# Designing a minibinder against an RNase H domain protein

The target is an RNase H type-1 domain-containing protein from Digitaria exilis. The site combines a helical stretch rich in leucines and aromatic residues with neighbouring strands and loops, and the binder is a three-helix miniprotein of 66 residues.

Target sequence: MGRFHLCILWPFSGQLMPALSSWRQSKGQSPELRKRIHTWRPPPEGMVKLNCDGGFCAENMTGSTGAVLRSSEGSFLGAVMRGIPSMSSALVAESEACRDGLRLTLMRGGPEHVILESDSLQLVSLWKDRCKQRSEIATILDEMQEMVTALPSVTFVHATVV

Starting binder: MPPPTPQDLANLGRVFTALVALDPDDRRDLYRVLAETTERAAREQGRDVPAPEAYAMLQAGARLMQ

Co-folded model of the target and the binder:
């Protein structure tokens, strides 16, 4: 079993902020000028956007998942990240990241209208066809379907890099 | 474990926003500082979050925020 976290960092947020402040004092850093062109696009007003990414290292068969949830105003609503010591494929990692993201969204407890984004076109396609064919990730897709049923709406889209 | 508070989420959002704004050398330095802080804070709470794992999580979170 991998370490499961909604974000293992949040219990320590009270220590992280002073450490950031102290680090900034020692450096005099201004964050503003380092922004890149890859502009995140907010969802329509009243919706939230869930961005998911899975990582896979074939050399040692390990993986990672990550998901971030933001409001239509761009406000950070939460994140979840996991390291997974035994991972079978990149597709599995991407699907588990989306499952983690949906779980994060459900834990907020509100009636959320969600745009779920993945950079895996294969995953999005398998999701769309899940009722017609069983894939290697079918069990994960079934779990995601249960979570989607518990939300007012979920639109699963492929994210394109600008 | 209790869910995060709104302040926890705001703090994490500010941490990740700061990380994505840095050049690579400063970002690596800040990852290290925050990871060591996490390890120490976790130990004080009776939890085991080694600095390398915290580093990986900070890195992953910053990547998602770009």
């Amino acid at each position: 079993m991998g370490r499961f976290h909604l974000c293992i960092l949040w219990p320590f947020s009270g220590q992280l902020m002073p450490a950031l402040s102290s680090w900034r004092q020692s450096k005099g850093q201004s964050p503003e000028l380092r922004k890149r062109i890859h502009t995140w696009r907010p969802p329509p007003e009243g919706m939230v956007k869930l961005n998911c990414d899975g990582g896979f290292c074939a050399e040692n068969m390990t993986g990672s998942t990550g998901a971030v949830l933001r409001s239509s105003e761009g406000s950070f609503l939460g994140a979840v990240m996991r390291g997974i010591p035994s991972m079978s494929s990149a597709l599995v990692a991407e699907s588990e990241a989306c499952r983690d993201g949906l779980r994060l969204t459900l834990m907020r407890g509100g009636p959320e209208h969600v745009i779920l984004e993945s950079d895996s076109l294969q995953l999005v396609s398998l999701w769309k066809d899940r009722c017609k064919q069983r894939s290697e990730i079918a069990t994960i897709l079934d779990e995601m379907q249960e979570m989607v049923t518990a939300l007012p709406s979920v639109t699963f889209v492929h994210a394109t890099v600008v | 474990m209790p869910p995060p508070t709104p302040q926890d989420l705001a703090n994490l959002g500010r941490v990740f926003t700061a990380l994505v704004a840095l050049d690579p050398d400063d970002r690596r330095d800040l990852y290290r500082v925050l990871a060591e802080t996490t390890e120490r804070a976790a130990r004080e709470q009776g939890r085991d979050v080694p600095a390398p794992e915290a580093y990986a999580m900070l890195q992953a979170g910053a990547r998602l925020m770009q």

All structures and binding outcomes here are computer predictions, not measurements. Every substitution is made in the binder and judged against the current lead, the best design so far.

## 1. Val20 to Ala

Were the binder to carry Val20 to Ala, how would it fare against the starting design?

Result: Better, by prediction, so Ala20 is carried forward. Neither side chain keeps steady contact with the target from this spot in helix 1. Binder Phe16 newly meets target Leu9, so the benefit may be indirect.

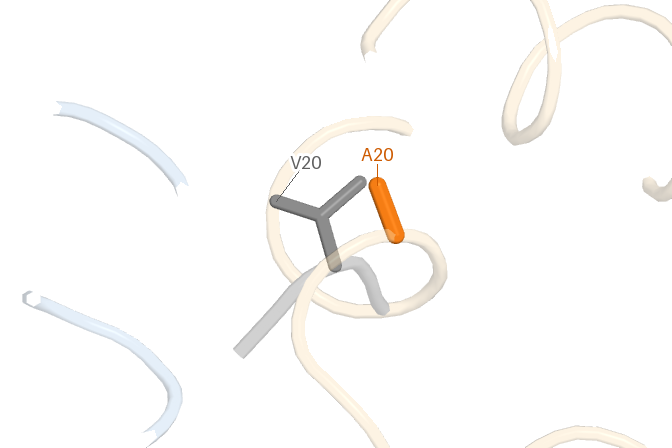
Val20 to Ala, with no target residue near enough to draw; close-ups show old side chains gray, new ones orange and target residues blue. Throughout, dashed lines are the polar contacts of just the one model drawn; a bond that most other predictions lack is treated as absent in the text.

## 2. Ala56 to Lys and Leu64 to Ser

Suppose both go into helix 3. Would that be an upgrade?

Result: No, a large predicted downgrade. Ala56 has no steady contact, whereas Leu64 lies against target Gly66, Ala67, Val68 and Met81. The variant cannot be placed reliably. Serine may leave that greasy patch uncovered, though lysine could share the blame.

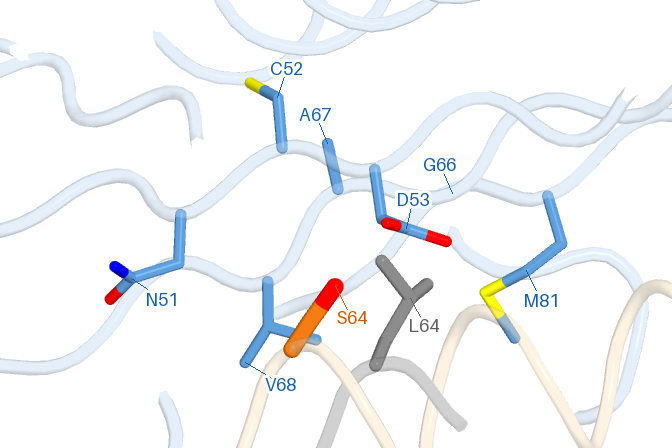
Leu64 to Ser, with target Asp53, Gly66, Ala67, Val68 and Met81.

## 3. Met57 to Thr

Is Met57 to Thr an improvement or a regression?

Result: Neither; predicted binding is on par, and the lead stands. In helix 3, the shorter threonine keeps target Ile8 and Leu9 but gives up Phe4 and Met81. Methionine's extra reach appears dispensable.

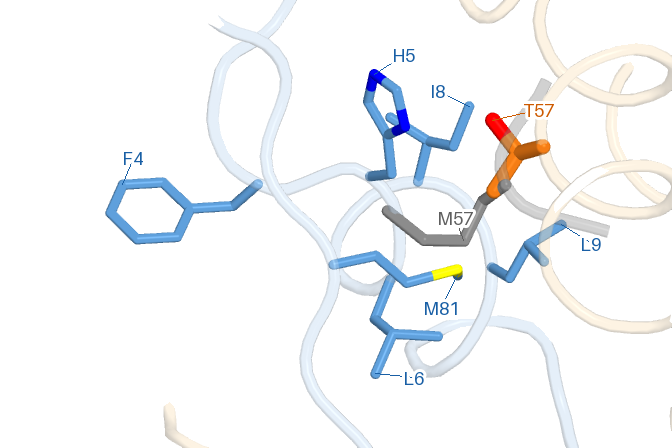
Met57 to Thr, with target Phe4, Ile8, Leu9 and Met81.

## 4. Asp26 to Tyr and Thr38 to Val

How would the binder fare with this pair in helix 2?

Result: Likely on par, so neither is kept. Tyr26 retains target Trp23 and adds Lys27 and Glu32, while Val38 retains target Phe12 and adds Leu9 and Leu16. Touching more residues brings no evident benefit.

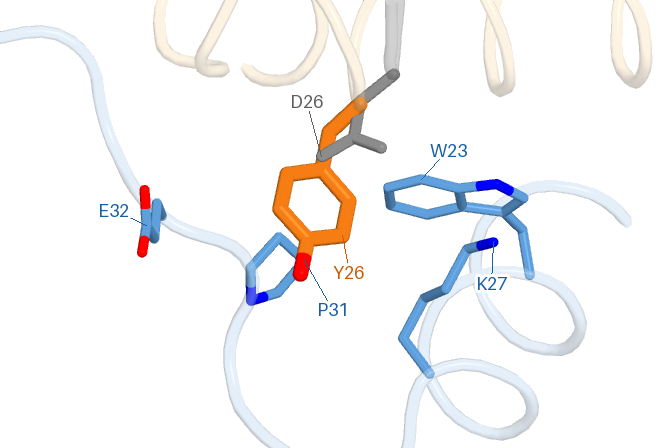
Asp26 to Tyr, with target Trp23, Lys27 and Glu32.

## 5. Ala21 to Gln and Leu64 to Trp

Would swapping in these two be an upgrade?

Result: No, predicted binding falls steeply. Ala21, in helix 1, touches target Leu33, and Leu64 rests on the target's strands. No dependable binding arrangement emerges for the variant. Tryptophan may be too bulky, but its effect is not separated from glutamine's.

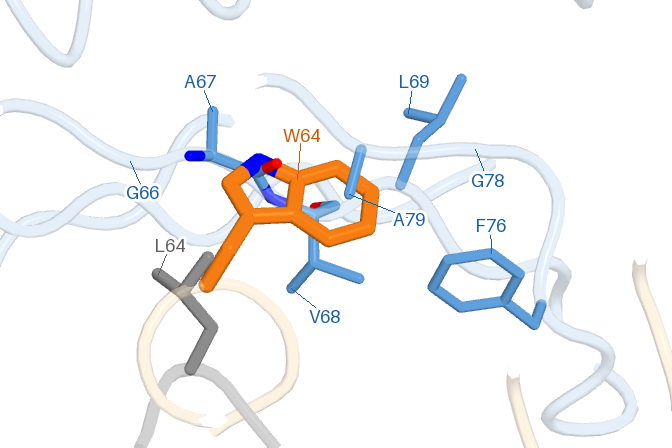
Leu64 to Trp laid onto the earlier design's pose, with target Gly66, Ala67, Val68 and Phe76.

## 6. Ala20 to Lys and Gln45 to Met

Does this pair improve on the current lead or regress?

Result: A large predicted regression. Ala20 has no steady target partner, and Gln45, in helix 2, leans on target Phe12. The variant's placement is uncertain, and the old contacts do not explain the drop.

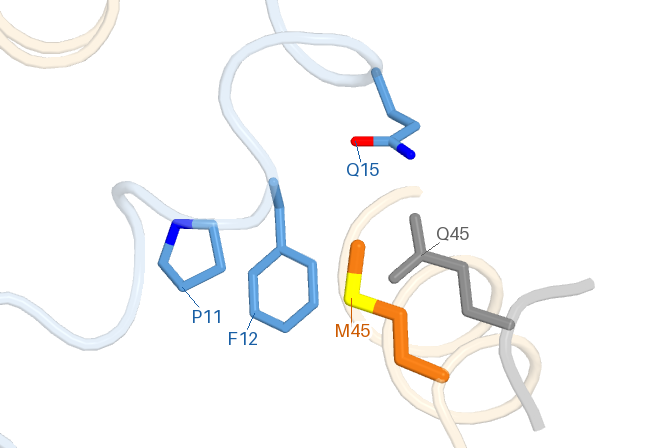
Gln45 to Met, with target Pro11, Phe12 and Gln15.

## 7. Ala21 to Ile and Met65 to Ile

Were the binder to carry both isoleucines, how would it fare?

Result: Likely far worse. Ala21 meets target Leu33, and Met65, at the end of helix 3, lies along target Arg70 and Phe76. The variant finds no convincing fit. Stiff, branched isoleucine could suit either position poorly.

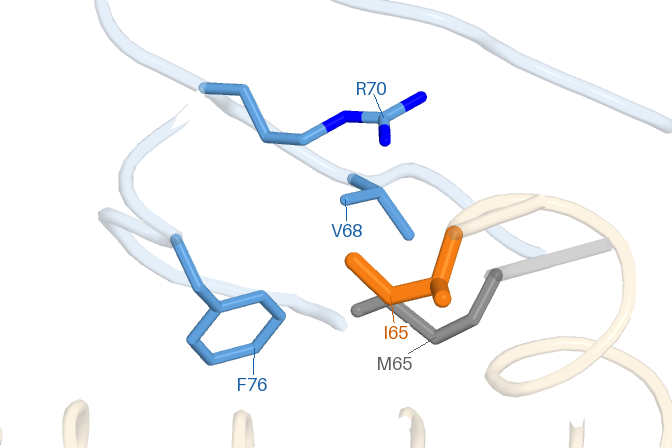
Met65 to Ile, with target Val68, Arg70 and Phe76.

## 8. Met1 to Pro

Suppose the chain starts with proline. Is that an upgrade?

Result: No, the prediction is a wash, and Met1 stays. Methionine rests against target Trp10 and Pro11, while proline holds no steady contact. This packing at the chain's tip seems to matter little.

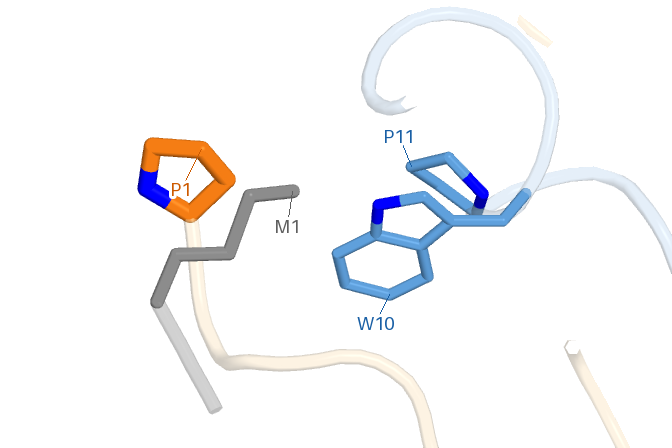
Met1 to Pro, with target Trp10 and Pro11.

## 9. Thr37 to Ser

Is Thr37 to Ser a step forward or back?

Result: Neither, by prediction, and it is not kept. Without threonine's methyl group, this helix 2 residue only grazes target Gln15 and Ala19. New contacts may compensate: binder Leu34 reaches target Leu20, and binder Leu64 forms a backbone hydrogen bond with target Arg70.

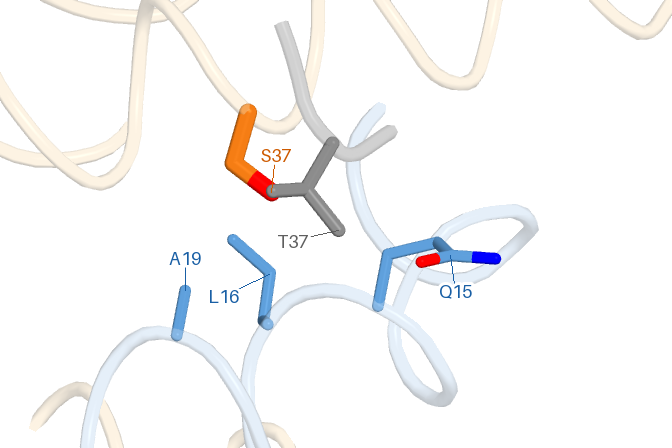
Thr37 to Ser, with target Gln15, Leu16 and Ala19.

## 10. Gly61 to Leu and Arg63 to Gln

How would these two helix 3 substitutions fare?

Result: Likely level with the current lead, which stands. Leu61 settles against target Ala79 and Met81, where glycine only brushes Met81. Gln63 drops arginine's faint contact with target Asp53. Binder Phe16 also loses target Leu9, so gains and losses may cancel.

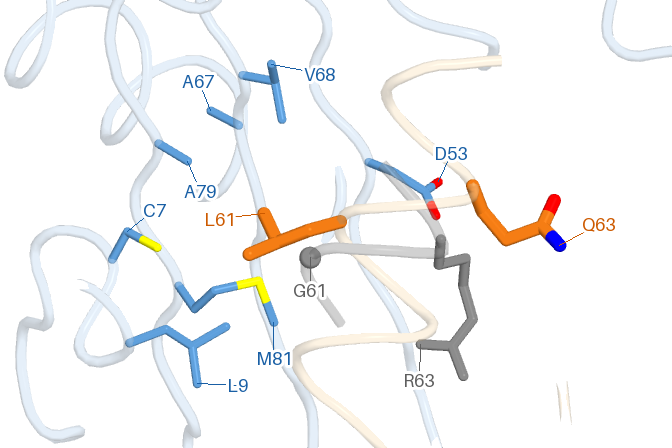
Gly61 to Leu and Arg63 to Gln, with target Asp53, Ala79 and Met81.

## 11. Val15 to Ile and Ala60 to Met

Suppose both side chains grow. Would that be an upgrade?

Result: Yes, a large predicted upgrade, and both join the lead. In helix 1, Ile15 sits firmly against target Leu16 and Met17, which valine only skims. In helix 3, Met60 keeps target Met81 and extends to Gly66.

Binder Phe16 also gains target Met81, while binder Leu64 adds target Asp53 and a backbone hydrogen bond to Arg70. Better filling of hydrophobic gaps is a plausible cause, though neither substitution is tested alone.

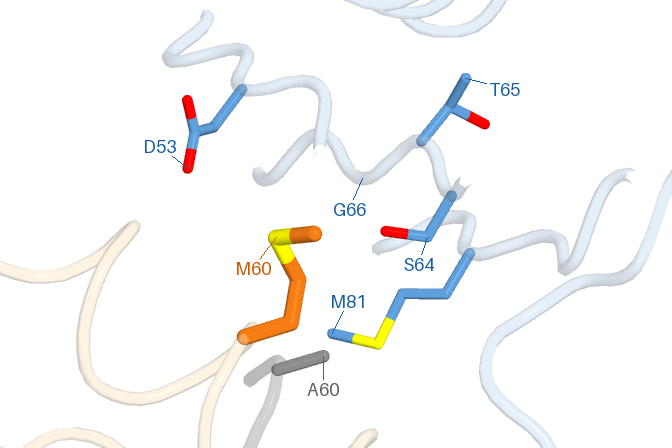
Ala60 to Met, with target Ser64, Thr65, Gly66 and Met81.

## 12. Asp8 to Ile and Met65 to Ala

Is this variant an improvement or a regression?

Result: A severe regression in predicted binding. Ile8, in helix 1, still touches target Trp10 but cannot make aspartate's hydrogen bond to Ser13. Ala65 only grazes target Trp40 and Arg70, losing methionine's packing with Val68 and Phe76 and the backbone hydrogen bond to Arg70. Either loss could be responsible.

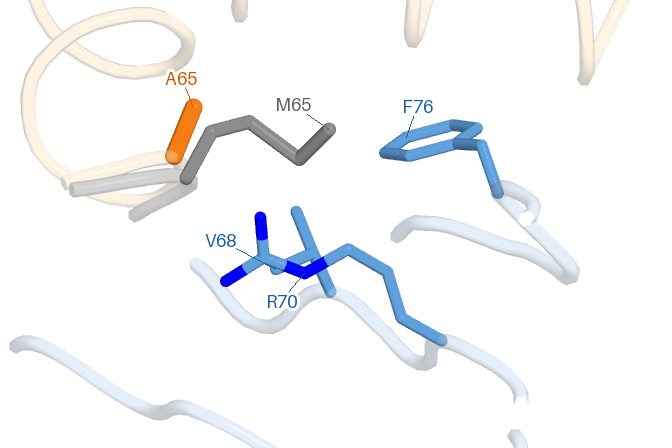
Met65 to Ala, with target Val68, Arg70 and Phe76.

## 13. Arg14 to Glu

Were the binder to carry this charge reversal in helix 1, how would it fare?

Result: Likely about the same, so Arg14 stays. Glutamate keeps the contact with target Met17 and adds a salt bridge to Arg24. Such pairs often yield little when water competes for both charges, which may apply here.

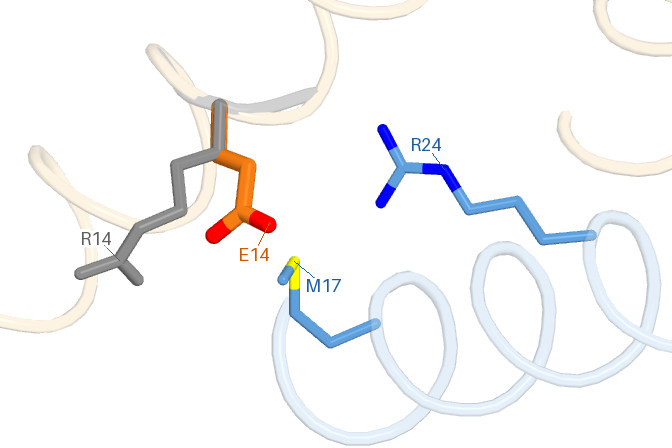
Arg14 to Glu, with target Met17 and Arg24.

## 14. Leu34 to Ser and Leu58 to Tyr

Would swapping in this pair be an upgrade?

Result: No, a predicted downgrade. In helix 2, Leu34 covers target Leu16 and Ala19, whereas serine just brushes Leu16. In helix 3, Tyr58 keeps target Leu9 and adds Leu16. Both bring a polar hydroxyl toward a greasy surface, and either may be costly.

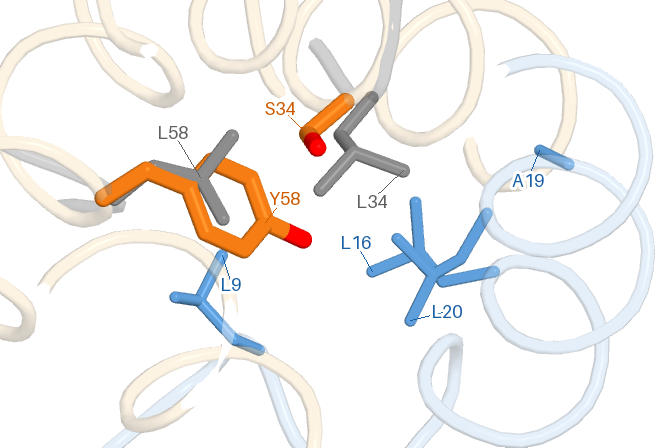
Leu34 to Ser and Leu58 to Tyr, with target Leu9, Leu16, Ala19 and Leu20.

## 15. Phe16 to Asp and Asp29 to Trp

Do these substitutions mark an improvement or a regression?

Result: A large predicted regression. Phe16, in helix 1, nestles among target Cys7, Leu9, Phe76 and Met81. Asp29, in helix 2, hydrogen-bonds to target Trp23 and forms a salt bridge with Lys27. The variant cannot be positioned with confidence; burying a charge and removing those polar bonds are both plausible causes.

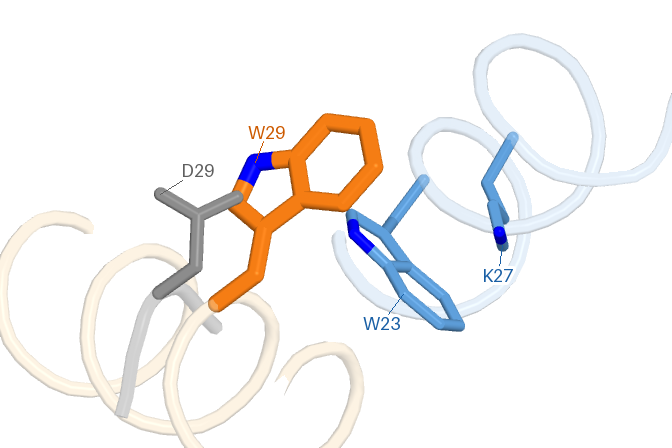
Asp29 to Trp, with target Trp23 and Lys27.

## 16. Pro4 to Met and Met65 to Glu

How would a binder carrying both compare with the current lead?

Result: Likely far worse. Pro4, in the opening loop, rests on target Trp10, and Met65 spans target Val68, Arg70 and Phe76. No reliable complex emerges. Glutamate could in principle pair with Arg70, but probably suits the nonpolar neighbours poorly. Losing proline's rigidity may also hurt.

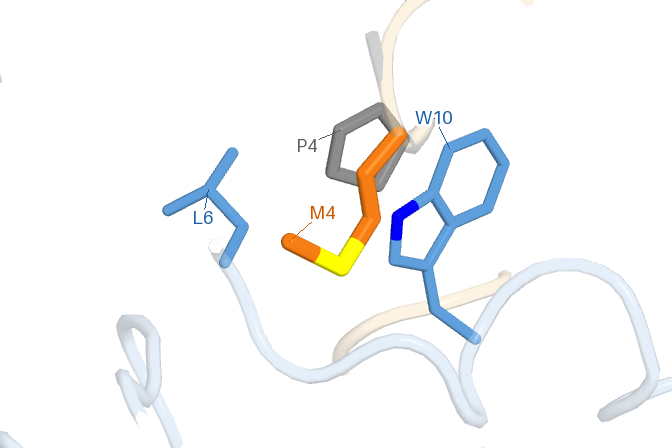
Pro4 to Met laid onto the earlier design's pose, with target Leu6 and Trp10.

## 17. Met1 to Pro and Met57 to Thr

Suppose these two return together. Would that be an upgrade?

Result: Yes, a predicted upgrade, and both are carried forward. Pro1 touches target Cys7 instead of Trp10 and Pro11, and Thr57 keeps target Ile8 and Leu9 while releasing Met81. Binder Pro2 gains a backbone hydrogen bond to target Trp10, binder Asn11 hydrogen-bonds to target Ser13, and binder Phe16 reaches target Leu6, though some packing is lost elsewhere.

Each substitution alone is neutral on the earlier lead, so the gain may depend on their pairing or on Ile15 and Met60.

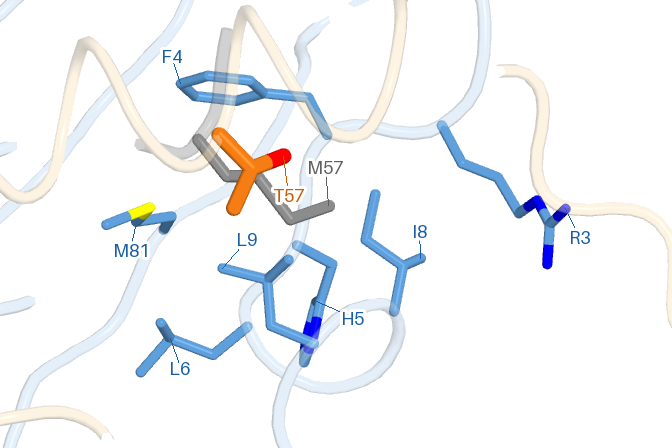
Met57 to Thr, with target Phe4, Ile8, Leu9 and Met81.

## 18. Leu64 to Phe

Is Leu64 to Phe an improvement or a regression?

Result: A large predicted regression. Leucine fits against target Cys52, Asp53, Gly66, Ala67 and Val68, with a backbone hydrogen bond to Arg70. Phenylalanine alone leaves the binder without a dependable placement. Alongside the serine and tryptophan variants, this suggests that the spot needs leucine's size and shape as well as its greasiness.

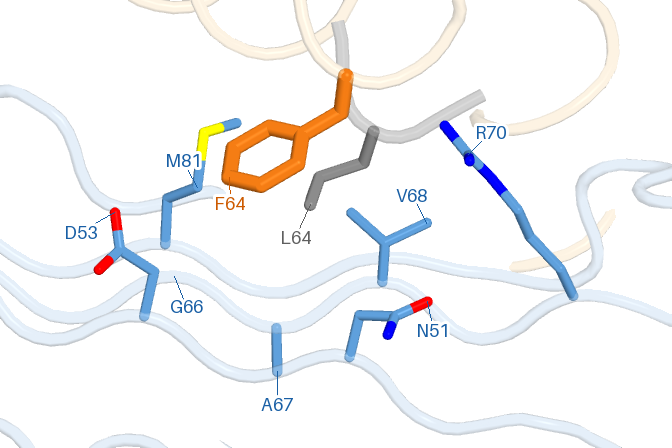
Leu64 to Phe, with target Asp53, Gly66, Ala67, Val68 and Arg70.

## What this target wants

The best design comes from trial 17 and carries Pro1, Ile15, Ala20, Thr57 and Met60. It is predicted to bind far better than the start, with a confidently modelled interface.

Final binder: PPPPTPQDLANLGRIFTALAALDPDDRRDLYRVLAETTERAAREQGRDVPAPEAYATLQMGARLMQ

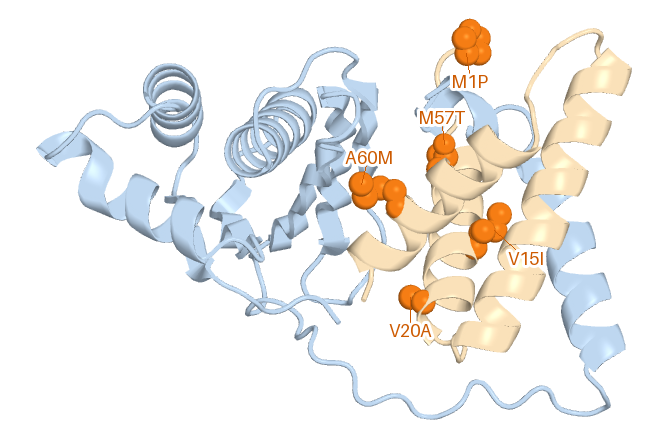
The final complex, with the target pale blue, the binder pale orange and side chains that differ from the start as orange spheres.

The predictions favor well-fitted hydrophobic side chains. On the target's strands, that means binder Leu64, the most directly supported choice, flanked by Met60 and Met65. Binder Phe16 bridges target Leu9, Phe76 and Met81, while binder Ile15 and Leu34 cover the helix around target Leu16.

The favored designs also keep binder Asp8 bonded to target Ser13, and binder Asp29 to target Trp23 and Lys27. Small Ala20 is preferred, and Pro1 with Thr57 helps in combination. Positions 14 and 37 tolerate the changes tried.

The predictions argue against an aromatic ring at binder position 64. With less certainty, since these changes come in pairs, they also discourage replacing Met65, enlarging Ala21, or putting polar side chains at 16, 34 or 64.